Design review of a minibinder for hydroxymyristoyl-ACP dehydratase

The target is hydroxymyristoyl-ACP dehydratase from Streptomyces.

Target sequence: MGTTTYPVRPGARRMPLVAVDDVRAAGKGFVGRKTIDPGDPYLRGHFPSLTVYPGVFLVESLQQMLEVHLDGALGGVELVELGSVRFSRPALAGDEVVIEAEVDGDRGRLVTKATCSSGGQRLARITATWRCRP

Starting binder sequence: SEDKFPIHIIVQRYPSGIIEVDAIVTSNVSRDEVIEAIKEALREVGIDPDSEELQEQLKEIPDFKSNGKVIIALLVEPGGSFVLRVLR

The predicted pose of the binder on its target:
């Protein structure tokens, strides 16, 4: 039967970014995937010859993947601190982004150490601290 | 929130020549504060923060009265064109 749907009205100009396709557990963390959709409303209007998934959208992907990993915790998580972020290479339309994250801590303070890659090439490293919402 | 820095700025130069100036806003701050932080980052990388094209794009930045996370991505191509994206 149907899965999660986002509310969409005919003619709406804005839709929530869906920054995760799949998450599976791996050790104490997870591996998440997102294929960059060139038709995504948040990516429209990019430069004529190149559609870029902004590096900071990888932080949104990490958050959404963490929320899926935590079994969709009802309040989700909030970003407490962005410890370090290094973007090496942009993700482009059509790329499959893989985020491998180690997760440490508890609901009051979770730390993710994530490596983002596509096609075996590193896109980013992100360390962030989160708190589960009540 | 326990976030000590309500505005996180990240600047990235790509081999293509594209410059990305990102802002992550994690607490309720004024729109003007966020815009000024972005402009200062642009000055640091040698981009004119007062160009007419940029001013039109900055109009898309909302008033940050919400307690949620807001992500802003500003992409600048070598020719000076801007693309702004805002996630709430």

All structures and binding changes here are computed, reflecting a model's assessment of each variant's interface rather than any measurement.

The first variant makes H8Y in the starting binder, our initial reference. H8, on the first strand, rests against target L82. Predicted affinity stays about the same, and the edit is not kept. Tyrosine meets the same leucine, so its larger ring seems to add little.

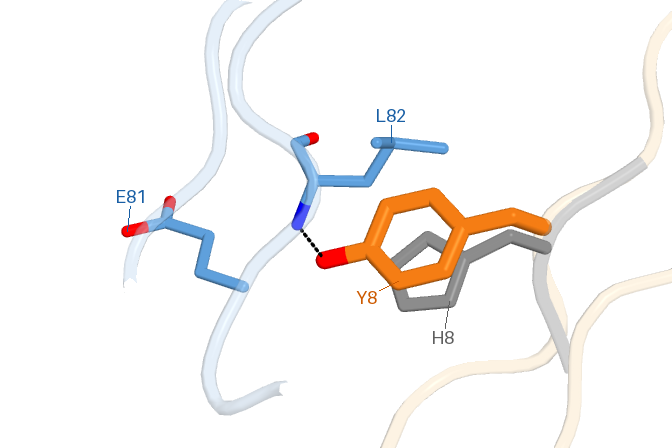
H8Y beside target E81 and L82, with the old side chain gray, the new one orange and target residues blue. Dashes in these pictures mark polar contacts in a single prediction; the text goes by what most predictions agree on, which may be fewer bonds.

D3V+E20V changes a loop aspartate that grazes target V80 and a second-strand glutamate that touches target P54 and hydrogen-bonds to the backbone of G55 and V56. The prediction is a large loss in affinity. The model cannot place this binder reliably, so the new contacts are unknown. Valine cannot make the glutamate's hydrogen bonds, a plausible cause, though D3V may contribute.

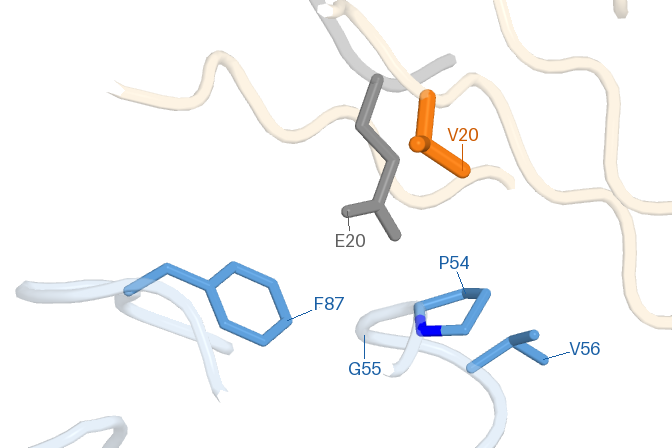
E20V with target P54, G55, V56 and F87.

V11K replaces a first-strand valine that has no consistent contact with the target. The binder is predicted to be tighter and becomes the reference. Lysine only brushes target F87. Elsewhere, binder F5 and H8 gain target E81 and L79, binder I10 trades target V85 for V56, and binder Q12 loses its hydrogen bond to the target backbone. The benefit may be indirect, as the lysine's own contact hardly explains it.

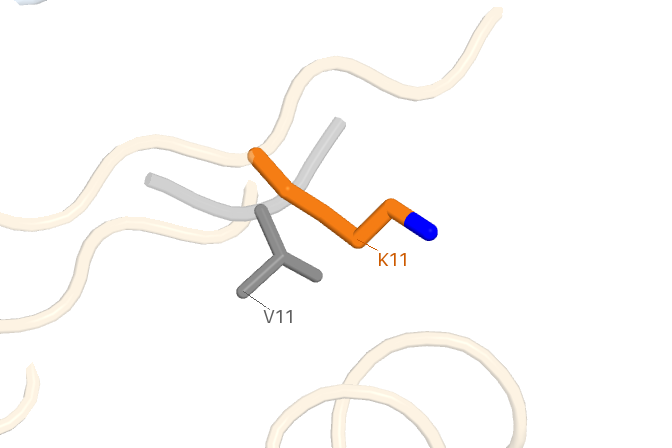
V11K, with no target residue near enough to draw.

E20F+I71F replaces the backbone-binding glutamate and a third-strand isoleucine lying against target V56 and E60. Once both are introduced, the modelled interaction weakens sharply. Binder F20 touches target V52, and F71 adds target F57, but the hydrogen bonds from binder positions 20 and 22 to target G55 and V56 disappear. Their loss may be responsible, as may the added bulk at 71.

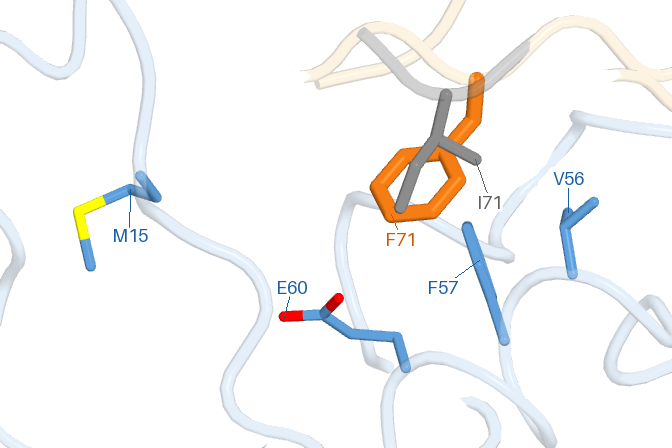
I71F among target M15, V56, F57 and E60.

K69S edits a loop lysine that forms a salt bridge with target E60 and a hydrogen bond with Q63. Predicted affinity goes down. Serine holds neither partner, presumably because it is short and uncharged. Binder R88 picks up a salt bridge to target E60, apparently without making up the difference.

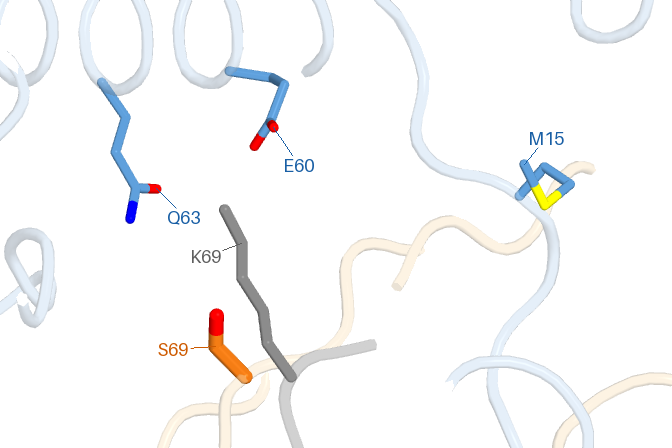
K69S near target M15, E60 and Q63.

K69R+E77D changes that same lysine and a third-strand glutamate hydrogen-bonded to target S49. The model points to a loss in affinity. Arginine keeps the lysine's partners and reaches target L79, but sits near the positive charge of target R13. Binder D77 touches target F47 and lacks the S49 bond. Either repulsion or the missing bond could account for the result.

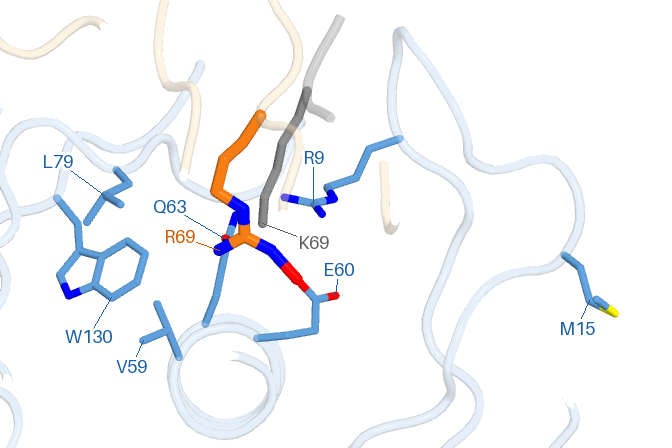
K69R with surrounding target residues, including V59, E60, Q63 and L79.

G68V+L75V alters a loop glycine with no regular target contact and a third-strand leucine resting on target F47. The binder is expected to be looser than the reference. V68 merely skims target R13, while V75 leaves F47 and only grazes target P54. Shorter reach at 75 is a reasonable explanation, although valine could also strain the loop.

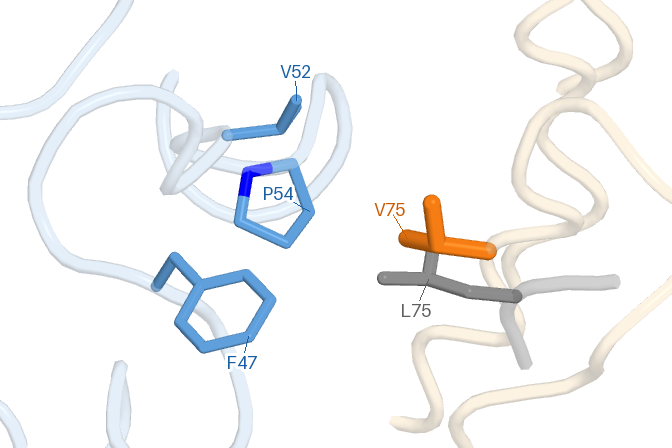
L75V with target F47, V52 and P54.

A23L+V83K replaces a second-strand alanine that lightly touches target V56 and a fourth-strand valine against target F47. With these edits, the computed interaction becomes much weaker. L23 makes no lasting target contact, and K83 lies against target G45 and F47. A charge may be costly beside that aromatic ring, or leucine may disturb the binder's own packing.

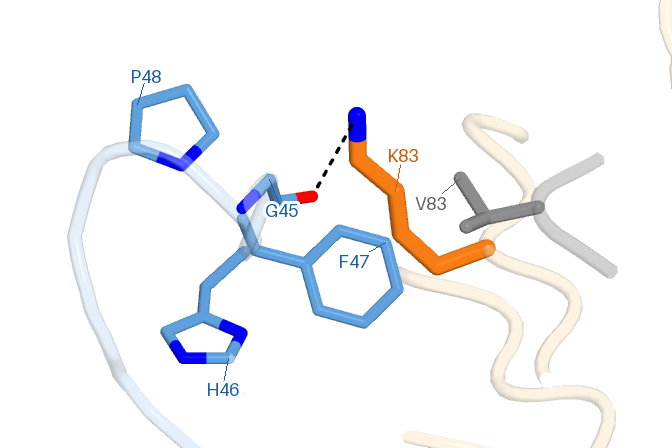
V83K beside target G45, H46, F47 and P48.

I10D edits a first-strand isoleucine nestled among target V56, L82 and F87. Predicted affinity drops steeply. Aspartate retains only F87, the binder shifts its pose, and binder H8 loses target L79 and E81. This hydrophobic patch probably offers nothing to repay the cost of stripping water from a carboxylate.

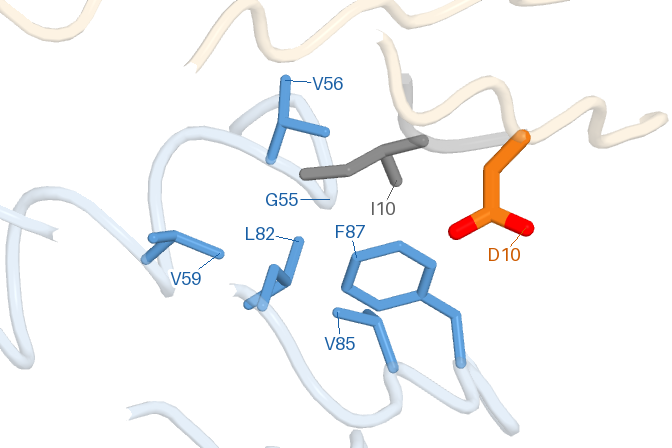
I10D among target G55, V56, V59, L82, V85 and F87.

D22M+L87V changes a second-strand aspartate hydrogen-bonded to the backbone of target V56 and a fourth-strand leucine touching target L17, Y42 and F57. The prediction reads as a loss in affinity. Methionine contacts target G55, V56 and F87 but gives up the hydrogen bond, while binder V87 keeps the leucine's partners. That makes D22M the likelier cause, though the pair does not isolate it.

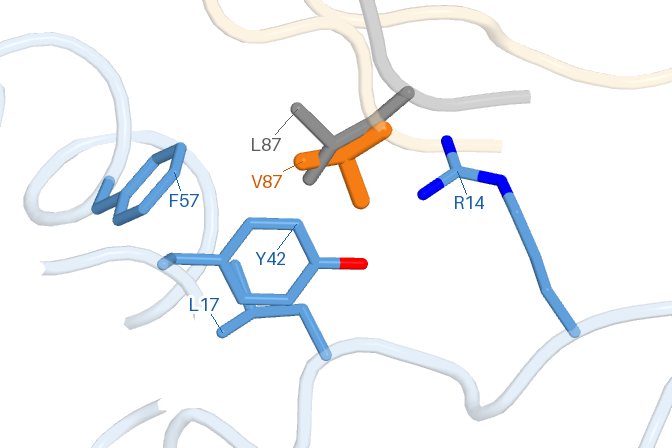
L87V with target R14, L17, Y42 and F57.

Q12T+L87V pairs the same leucine edit with a change to a first-strand glutamine lying on target F87. This binder is modelled as tighter, and both edits join V11K in the reference. T12 and V87 keep their predecessors' partners, while binder I10 regains target V85 and binder Y14 gains target F87 and S88. Threonine and valine both suit strands and may seat the sheet better, but neither can be credited alone.

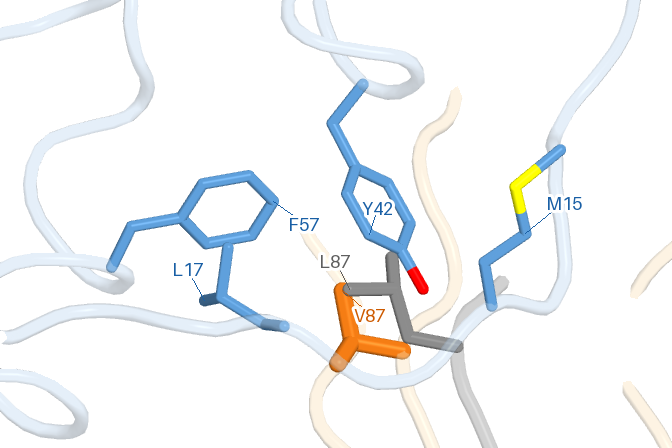
L87V with target M15, L17, Y42 and F57.

P15N+D22L replaces a loop proline grazing target S88 and the aspartate that now simply rests against target V56. Once they are in, the predicted interaction weakens greatly. N15 has no stable contact, L22 touches target G55, V56 and F87, and binder E20 loses target P54 and its bond to V56. As with methionine, a larger nonpolar residue at 22 may disrupt polar contacts to this backbone, though losing proline could also matter.

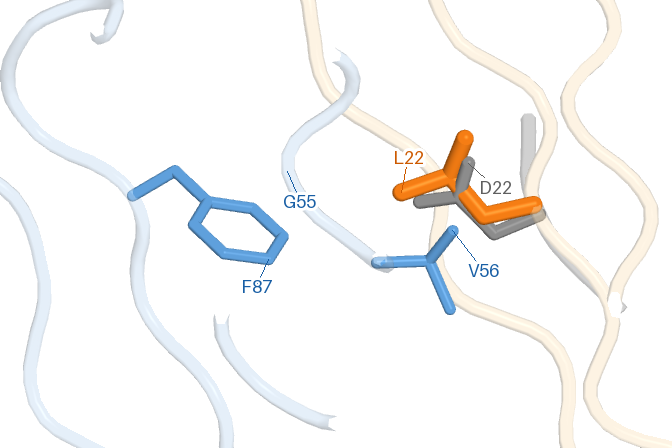
D22L beside target G55, V56 and F87.

K69R now appears alone, replacing the lysine paired with target E60 and Q63. Predicted affinity is essentially unchanged, so the reference keeps lysine. Arginine preserves both the salt bridge and the hydrogen bond, suggesting that either long, positive side chain serves. The earlier loss with K69R+E77D may therefore reflect E77D or that variant's different context.

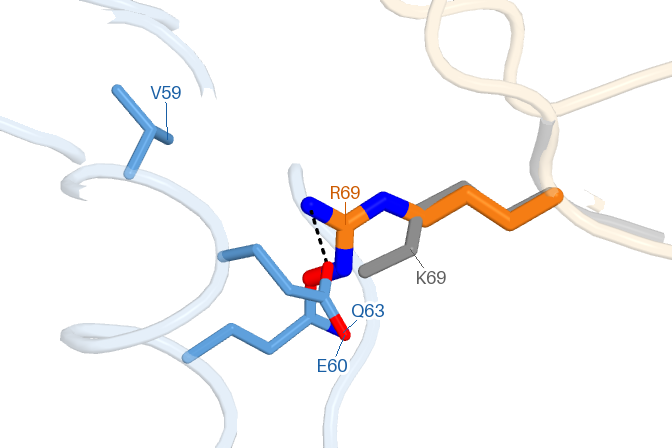
K69R with target V59, E60 and Q63.

Y14S+R85F replaces a first-strand tyrosine spanning target F87 through P90 and a fourth-strand arginine hydrogen-bonded to the backbone of target Y42 and R44. The expected result is a loss in affinity. Serine loses touch with the target, and phenylalanine meets target Y42, H46 and P54 without those bonds. Either loss could outweigh a new salt bridge from binder E60 to target R13.

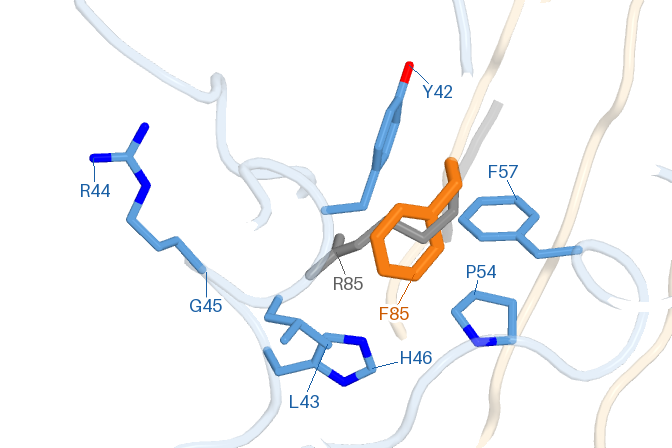
R85F among target Y42 through H46, P54 and F57.

G68P+L75Q changes the loop glycine, still free of the target, and the leucine that now only brushes target V52 and P54. The binder is predicted to be tighter, and both edits enter the reference. Glutamine lies against target F47 and V52 and hydrogen-bonds to the V52 backbone, while binder R85 gains target L43 and P54. The new bond is an attractive explanation, but proline, despite making no steady contact, may help by stiffening the loop.

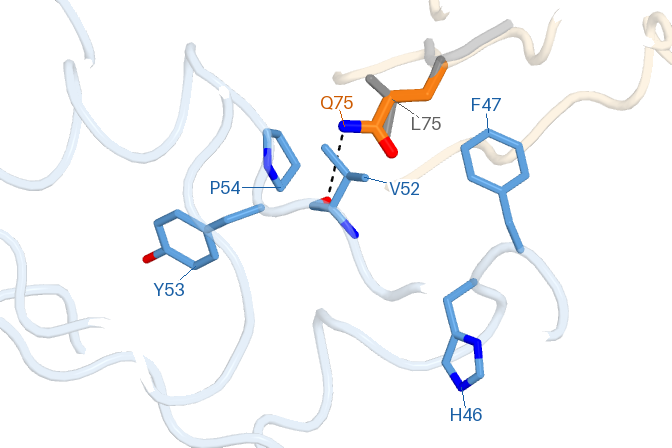
L75Q with target H46, F47, V52, Y53 and P54.

R88Q edits the binder's terminal arginine, which sits near the like charge of target R14. The modelled interaction persists at about the same strength, and the edit is not kept. Glutamine grazes target R13 and Y42, binder K4 gains a salt bridge to target E78, and binder V87 loses target L17. These changes may cancel, or the repulsion may simply be minor.

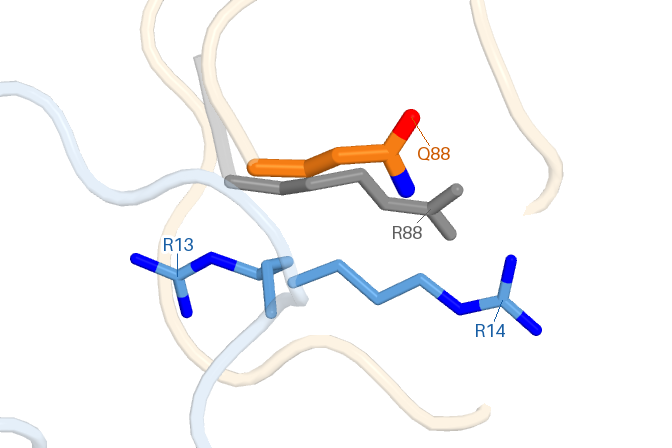
R88Q near target R13 and R14.

The best design carries V11K+Q12T+G68P+L75Q+L87V. It is predicted to bind far better than the start, with a confidently modelled interface.

Final binder sequence: SEDKFPIHIIKTRYPSGIIEVDAIVTSNVSRDEVIEAIKEALREVGIDPDSEELQEQLKEIPDFKSNPKVIIALQVEPGGSFVLRVVR

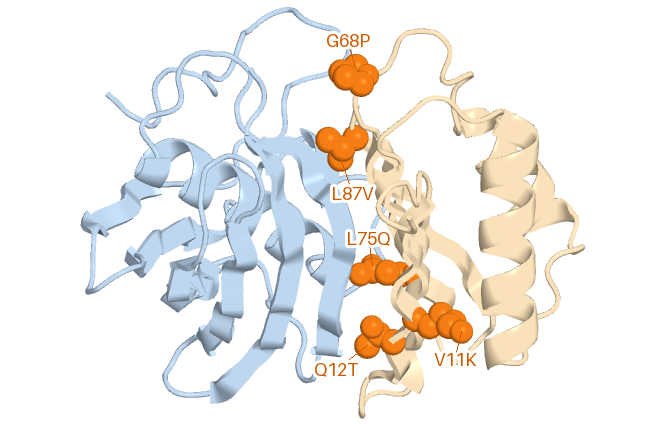
The final complex, with the target pale blue, the binder pale orange and side chains that differ from the start as orange spheres.

The predictions favor a binder sheet that covers the target's hydrophobic surface and hydrogen-bonds to its exposed backbone. Binder position 10 should stay hydrophobic against target L82, V85 and F87, and position 69 should stay long and positive for target E60 and Q63. Single edits support both preferences. Binder I24 and I71 cover target V56, I18 and V83 meet target F47, and Y14 lays its ring along target F87 through P90.

With less certainty, because the edits come in pairs, the predictions favor long polar side chains that reach the target backbone: binder E20 for G55 and V56, Q75 for V52, and R85 for Y42 and L43. They also support keeping binder K11, T12 together with V87, and P68 together with Q75. Binder positions 8 and 88 tolerate the replacements tried.

The predictions argue against aspartate at binder position 10 and serine at 69 and, more tentatively, against nonpolar residues at 20, 22 or 85, small ones at 14 or 75, and lysine at 83. Touching more of this target does not by itself improve predicted binding: the variants that trade a bond to its backbone at 20, 22 or 85 for nonpolar bulk all fare worse.